# A Minibinder for an RNase H Domain Protein

The target is an RNase H type-1 domain-containing protein from Novosphingobium.

Target sequence: MAGMRRRLKVFYDGGCHPNPGPMEAAAVVRGKPYFFDDLGTGSNTDAEWHALRCAIELARDLGLRDVEFVGDSLEVTRSANIALANGNATSGQAISLLAILAHYRPGRIRWIKREQNLAGIALEARRDR

Starting binder sequence: QSKEDDEKFYKVMRQLYILVQENGFSKNFRKEFYKLMKEYGLDAKEYEEEFEEMLEAFEDVDQ

The predicted pose of the binder on its target:
């Protein structure tokens, strides 16, 4: 009964400062931040894709099922859902995502406002330290 | 005008996140939310959906 009310959310966010520049990413699971470093150099969009893939790998490694991955990029969210629905993609970022999904099916990939994205909040809080 | 309020709300959300990291999630979470919203001059009722989403993220009884 309890487990049927809502999906577990995994927040993800990525960015780089400067843009382009060194990428950073985070995921937040049950209020706990996980940071992903050593991602190389790229754009904010590249970092967001890395964050999504890292969040999915984290959820898989934690044994989480029926997970809702939430992020604040409409472009990444839409492109990821199109790739998932089609089972194919032409962009390198979406192809890399599909490779991870061969053995793990997310419950949902959903967009949220920046102000609600705990992963973005976690990244900014880390930078302010 | 609402964009200015959204930026203030983001700061409230960040302060709540930090509070949870430092002290853990507690029953005082809702009390702290109302305190911070008042401090920033925001109407908590205008952000009820956003707050409930955040509250759900920290309430994890099925994991």
């Amino acid at each position: 009964m309890a487990g049927m009310r809502r999906r577990l959310k995994v927040f993800y966010d990525g960015g780089c400062h400067p843009n382009p520049g060194p990428m950073e990413a985070a995921a937040v699971v049950r209020g706990k931040p996980y940071f992903f470093d050593d991602l190389g150099t790229g754009s904010n969009t590249d970092a967001e894709w890395h964050a999504l893939r890292c969040a999915i790998e984290l959820a898989r490694d934690l044994g989480l099922r029926d997970v809702e991955f939430v992020g604040d990029s409409l472009e990444v969210t839409r492109s990821a859902n199109i790739a998932l629905a089609n089972g194919n993609a032409t962009s390198g970022q979406a192809i890399s995502l599909l490779a991870i999904l061969a053995h793990y099916r997310p419950g949902r990939i959903r967009w949220i406002k920046r102000e609600q994205n705990l992963a973005g909040i976690a990244l900014e809080a880390r930078r302010d330290r | 005008q609402s964009k200015e309020d959204d930026e203030k709300f983001y700061k409230v959300m960040r302060q709540l996140y930090i509070l949870v990291q430092e002290n853990g999630f507690s029953k005082n979470f809702r009390k702290e939310f109302y305190k911070l919203m008042k401090e920033y001059g925001l109407d908590a009722k205008e952000y009820e959906e956003e707050f409930e989403e955040m509250l759900e993220a920290f309430e994890d009884v099925d994991q």

The 63-residue binder engages the target with its first and third helices. Helix 1 lies along the target's helical stretch from Arg114 to Asp128, while helix 3 reaches the target's Lys9, Phe11 and Leu118. All structures and effects described here are computed by modelling the interface, not measured.

Substituted residues always belong to the binder, and their contact partners to the target. Each design is compared with the working design, the best so far.

## Glu49Lys

Glu49, in helix 3, has no lasting contact with the target. The Glu49Lys form of the binder is predicted to grip more tightly and becomes the working design. Lys49 makes no lasting contact either. Elsewhere, binder Asp60 gains a salt bridge to target Arg6, but the contacts offer no direct explanation.

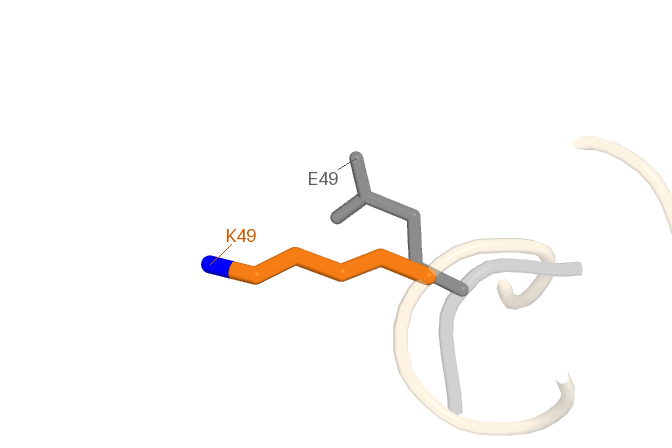
Glu49Lys, with the old side chain gray and the new one orange; target residues, blue in close-ups, are too distant to appear. Each close-up shows one of several predicted models, with close polar atoms joined by dashes; the text goes by what most predictions agree on, which may be fewer bonds.

## Tyr10Phe, Met13Leu, Arg14Lys and Lys35Arg

In helix 1, Tyr10 hydrogen-bonds to target Glu124, Met13 grazes the surface, and Arg14 pairs with Asp128; Lys35, in helix 2, has no steady partner. Introduced together, these substitutions are a predicted improvement for binding and are kept. Phe10 loses the hydrogen bond, but Leu13 settles against Gln116 and Ile121, and Lys14 bridges to both Glu124 and Asp128. Closer packing and charge pairing may both contribute.

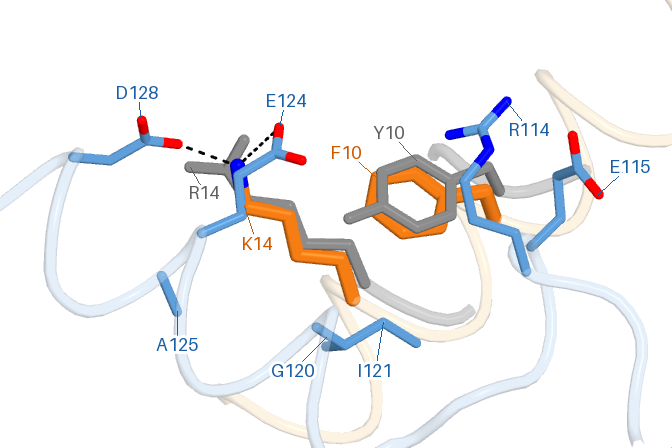
Tyr10Phe and Arg14Lys beside target Glu115, Ile121, Glu124 and Asp128.

## Phe10His

Phe10 rests on target Glu115, Ile121 and Glu124. The computed verdict on Phe10His is improved binding, and it is carried forward. Histidine retains that packing and adds hydrogen bonds to Glu124 and the Glu115 backbone, suggesting that this acidic patch rewards a side chain that can donate them.

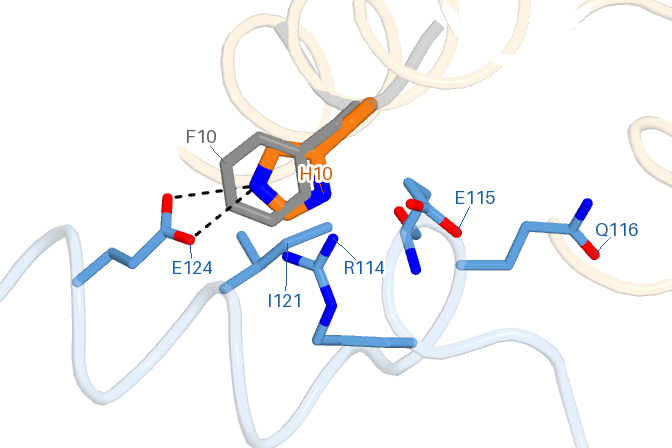
Phe10His with target Glu115, Ile121 and Glu124.

## Ser2Thr

Ser2, in the N-terminal loop, has no steady partner. The Ser2Thr form is expected to grip about as tightly and is not adopted. Threonine also stays clear of the target, which probably explains the indifference.

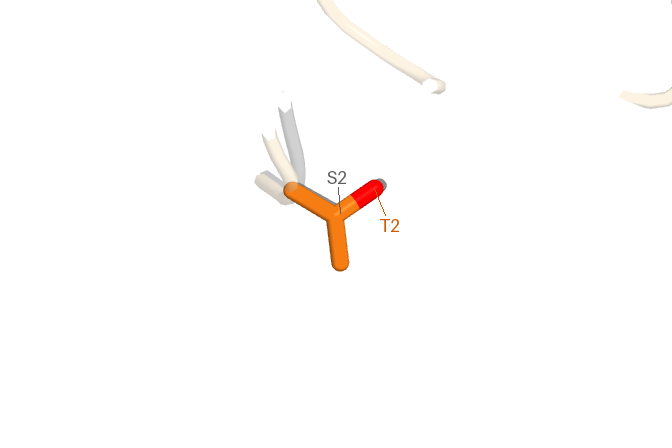
Ser2Thr, with no target residue near enough to draw.

## His10Arg, Met37Ser and Asp60Arg

His10 hydrogen-bonds to target Glu124 and the Glu115 backbone, Met37 in helix 2 lacks a steady partner, and loop residue Asp60 only brushes Arg30. In the model, this set is an improvement for binding and joins the working design. Arg10 forms a salt bridge with Glu124 and a hydrogen bond to the Arg114 backbone. Arg60 lies against Arg30 despite their like charges, while Ser37 stays out of contact. The new salt bridge is a plausible cause, though it is not tested alone.

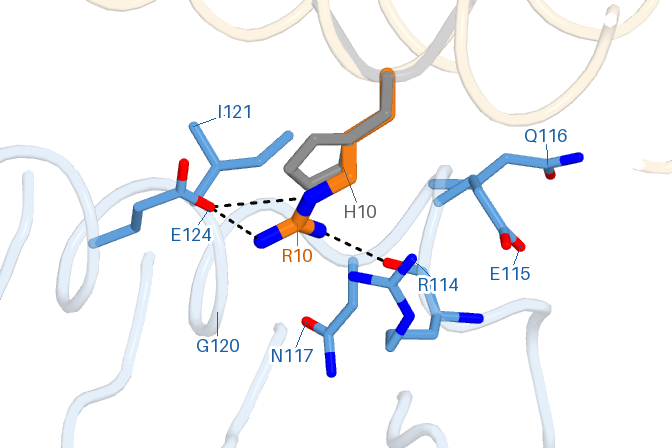
His10Arg among target Arg114, Glu115, Ile121 and Glu124.

## Glu7Ile, Leu13Trp, Glu56Gln and Arg60Ile

Glu7 and Glu56 form salt bridges with target Arg114 and Arg6, Leu13 nestles against Gln116, Leu118 and Ile121, and Arg60 meets Arg30. The predicted verdict is reduced binding. Ile60 still touches Arg30, but both bridges vanish and the larger Trp13 makes only glancing contact. Lost charge pairs and poor fit could each be responsible.

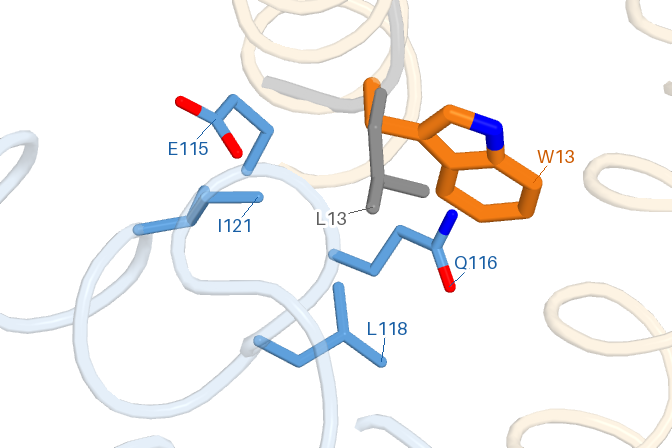
Leu13Trp near target Gln116, Leu118 and Ile121.

## Phe9Leu

Phe9, in helix 1, leans on target Gln116. The Phe9Leu form is predicted to grip less tightly. Leucine scarcely reaches Gln116, and binder Leu13 loses its packing against Leu118 and Ile121. The aromatic ring may therefore both cover the target and support its neighbour one helical turn away.

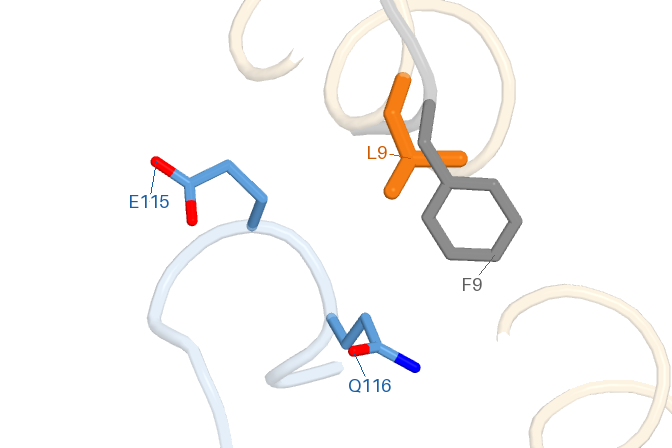
Phe9Leu beside target Glu115 and Gln116.

## Leu13Met, Gln21Asn, Glu53Gln and Arg60Glu

Leu13 covers target Gln116, Leu118 and Ile121, Gln21 hydrogen-bonds to the Gly31 backbone, Glu53 skims Arg110, and Arg60 rests on Arg30. Together, the substitutions are a large predicted setback for binding. Asn21 preserves the hydrogen bond, but Met13, Gln53 and Glu60 hardly engage the target. Lost packing at positions 13 and 60 may be the cause.

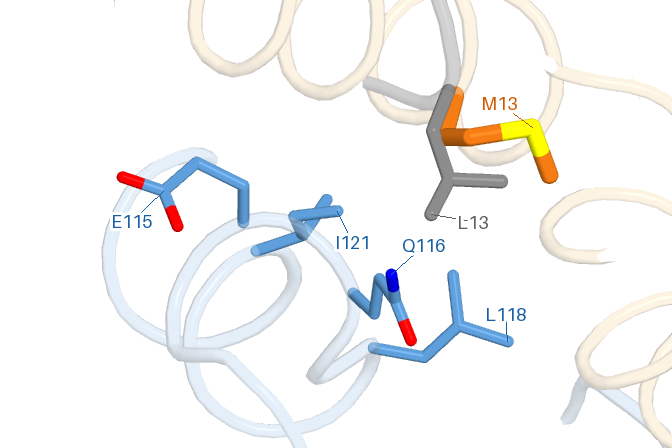
Leu13Met near target Gln116, Leu118 and Ile121.

## Asp6Asn, Glu50Ala and Ala57Leu

Asp6 pairs with target Lys113, while in helix 3 Glu50 touches Gln116 and Ala57 sits on Phe11. The computed verdict is sharply reduced binding. Neutral Asn6 loses the salt bridge, Ala50 barely reaches Gln116, and Leu57 finds no partner beyond Phe11. The added bulk apparently cannot offset the lost contacts.

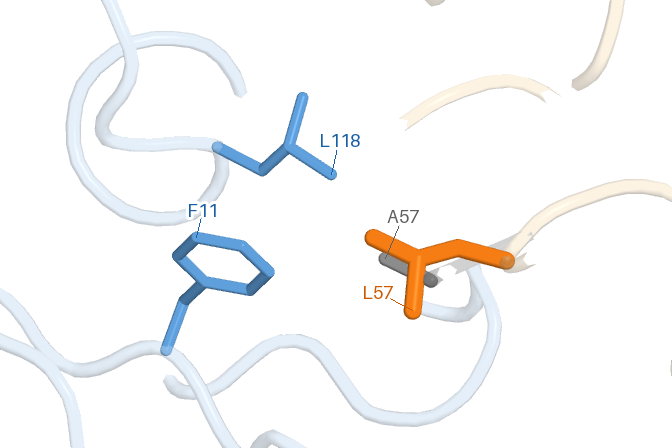
Ala57Leu with target Phe11 and Leu118.

## Leu13Ile, Phe58Arg and Arg60Lys

Leu13 and helix 3's Phe58 both contact target Leu118, Phe58 also covers Gly31, and Arg60 meets Arg30. This form is predicted to grip far less tightly. The model cannot place it reliably, so no contacts can be read. A charge beside nonpolar Leu118 is one possible, unconfirmed cause.

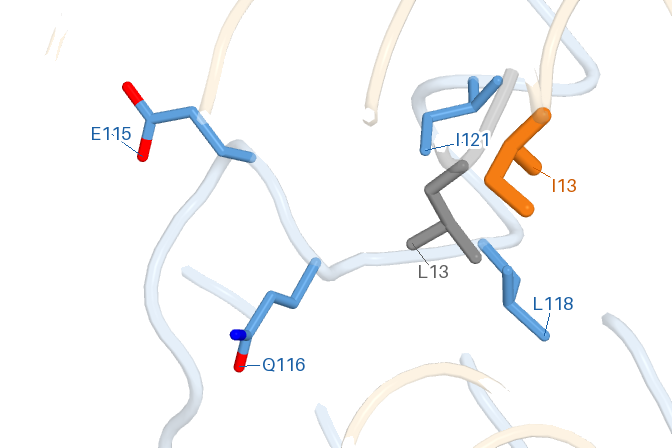
Leu13Ile with target Gln116, Leu118 and Ile121.

## Arg10Lys, Leu13Phe and Phe58Leu

Arg10 links target Glu124 and the Arg114 backbone, while Leu13 and Phe58 flank Leu118. Introduced into this binder, the trio is a major predicted setback. Lys10 keeps the salt bridge but not the backbone hydrogen bond, Phe13 gives up Gln116, and Leu58 gives up Gly31. Preserving charge and hydrophobicity seems insufficient when shape changes.

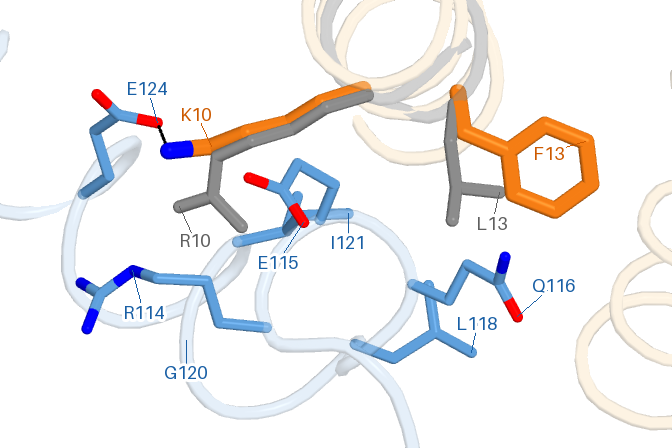
Arg10Lys and Leu13Phe near target Arg114, Leu118, Ile121 and Glu124.

## Leu13Met, Glu56Trp and Ala57Trp

Leu13 lies against target Gln116, Leu118 and Ile121, Glu56 pairs with Arg6, and Ala57 touches Phe11. The modelled verdict is reduced binding. Trp57 spreads across Lys9, Phe11, Ile112, Gln116 and Leu118, but Trp56 cannot keep the salt bridge and Met13 again makes little contact. Those losses may outweigh the broader coverage.

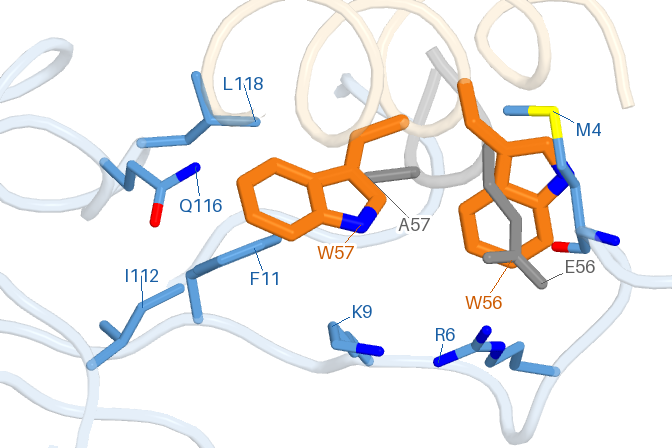
Ala57Trp and Glu56Trp with target Arg6, Lys9, Phe11 and Leu118.

## Phe58Gln

Phe58 rests against target Gly31 and Leu118. The Phe58Gln form is expected to grip less tightly. Glutamine reaches Phe11 and hydrogen-bonds to the Arg30 and Gly31 backbone, yet binder Leu13 loses Gln116 and Leu118. The new hydrogen bonds apparently do not replace a nonpolar ring here.

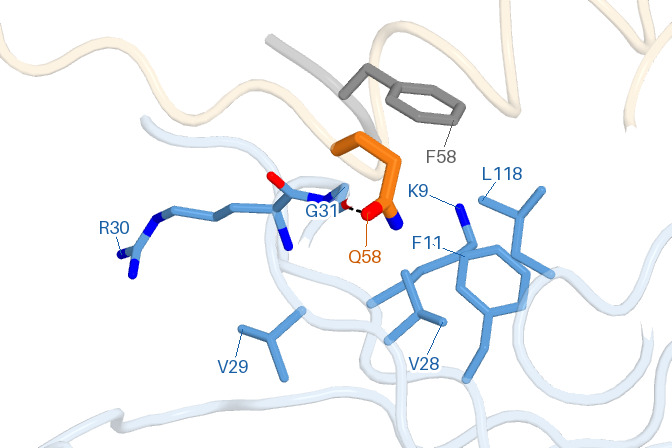
Phe58Gln among target Phe11, Arg30, Gly31 and Leu118.

## Gln1Arg, Asp6Ser, Arg10Phe and Met54Phe

Gln1 brushes target Lys113, Asp6 and Arg10 pair with Lys113 and Glu124 respectively, and Met54 touches Phe11 and Leu118. The combination is predicted to be a severe setback for binding. Both salt bridges disappear, Arg1 brings positive charge near Lys113, and Phe54 retains only Leu118. Poorer charge matching probably contributes.

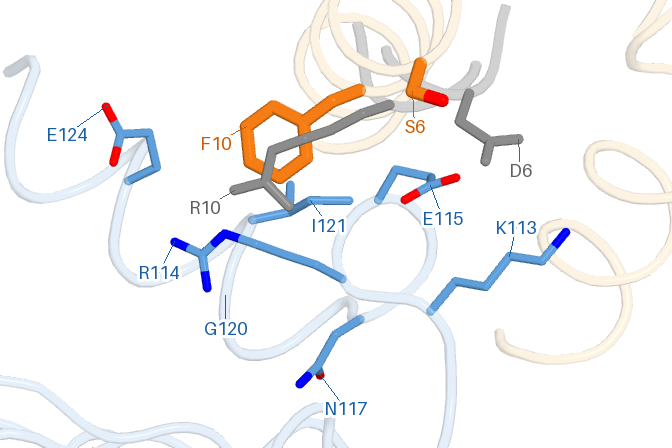
Arg10Phe and Asp6Ser near target Lys113, Glu115 and Glu124.

## Leu13His, Glu56Arg and Phe58Tyr

Leu13 and Phe58 share target Leu118, and Glu56 pairs with Arg6. The computed verdict is reduced binding. His13 keeps its packing and adds a hydrogen bond to the Glu115 backbone, but Arg56 now faces a like charge and Tyr58 leaves Leu118. Either of those could account for the decline.

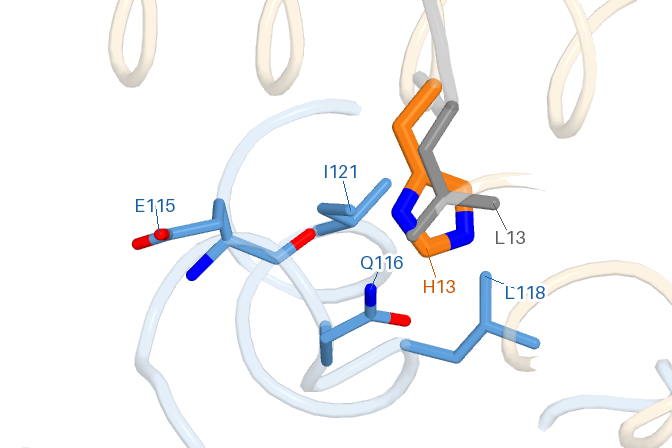
Leu13His with target Glu115, Gln116, Leu118 and Ile121.

## Asp6Glu, Glu7Lys, Leu13Gln and Glu50Asp

Asp6 and Glu7 pair with target Lys113 and Arg114, while Leu13 and Glu50 both touch Gln116. This form is predicted to grip much less tightly. Asp50 gains a salt bridge to Lys113 and a hydrogen bond to Gln116, and Gln13 bonds to the Glu115 backbone. However, Glu6 and Lys7 lose their bridges and Gln13 packs only against Ile121, which suggests a loosened helix 1.

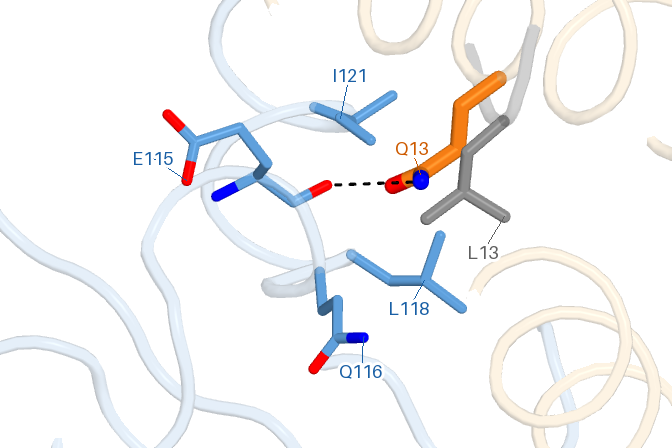
Leu13Gln near target Glu115, Leu118 and Ile121.

## Lys14Ile

Lys14 lies on target Ile121 and pairs with Glu124 and Asp128. Introduced into this binder, Lys14Ile is a predicted setback for binding. Isoleucine keeps only the Ile121 contact, so the acidic pair likely needs a positive partner here.

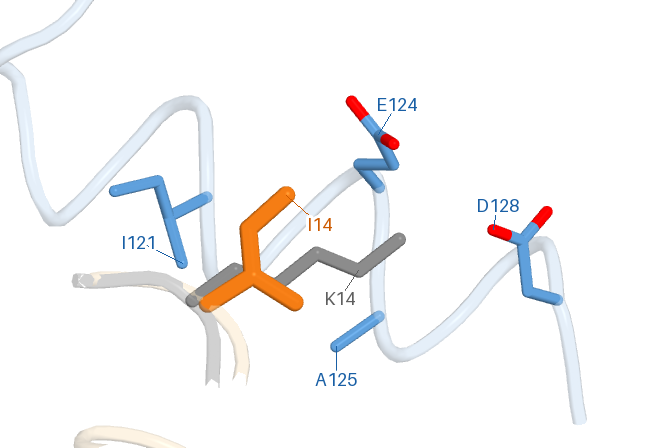
Lys14Ile beside target Ile121, Glu124 and Asp128.

## Gln21His

Gln21, in helix 1, hydrogen-bonds to the backbone of target Gly31. The modelled verdict on Gln21His is greatly reduced binding. Histidine keeps that bond and adds contact with Pro33, but binder Phe58 loses Gly31 and Leu13 loses Leu118. The rigid ring may disturb nearby packing, though the contacts do not fully explain so large a drop.

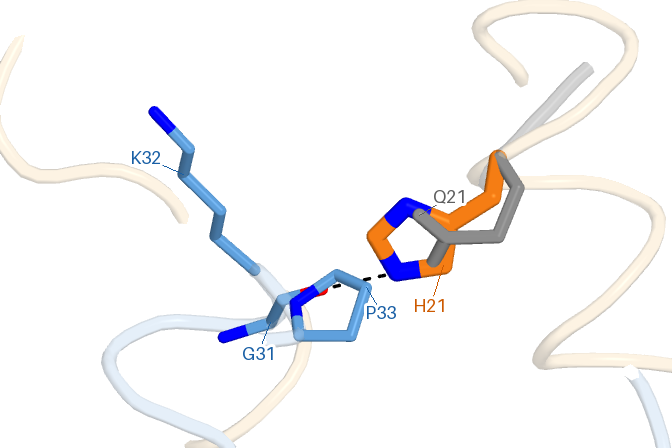
Gln21His beside target Gly31, Lys32 and Pro33.

## What the target asks of a binder

The best design carries Tyr10Arg, Met13Leu, Arg14Lys, Lys35Arg, Met37Ser, Glu49Lys and Asp60Arg. It is predicted to bind far better than the start, with a confidently modelled interface.

Final binder sequence: QSKEDDEKFRKVLKQLYILVQENGFSKNFRKEFYRLSKEYGLDAKEYEKEFEEMLEAFERVDQ

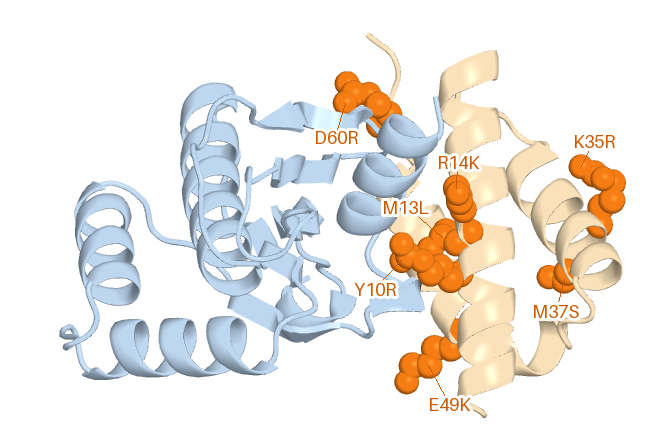
The final complex, with the target pale blue, the binder pale orange and the substituted side chains as orange spheres.

The predictions favor a nonpolar centre ringed by matched charges. Binder Leu13, Tyr17, Met54, Ala57 and Phe58 cover the target's Phe11, Leu118 and Ile121, while Phe9 rests on Gln116 and Gln21 bonds to the Gly31 backbone. Arg10 and Lys14 answer the target's Glu124, with Lys14 also reaching Asp128. Acids at binder positions 6, 7 and 56 meet target Lys113, Arg114 and Arg6.

Single substitutions give the clearest guidance, favoring a hydrogen-bond donor over phenylalanine at 10, phenylalanine at 9 and 58, a positive charge at 14, and glutamine over histidine at 21. Support for Leu13 and the acids comes only from combined changes. The predictions discourage removing salt bridges, and trading well-fitted packing for extra bulk or additional hydrogen bonds.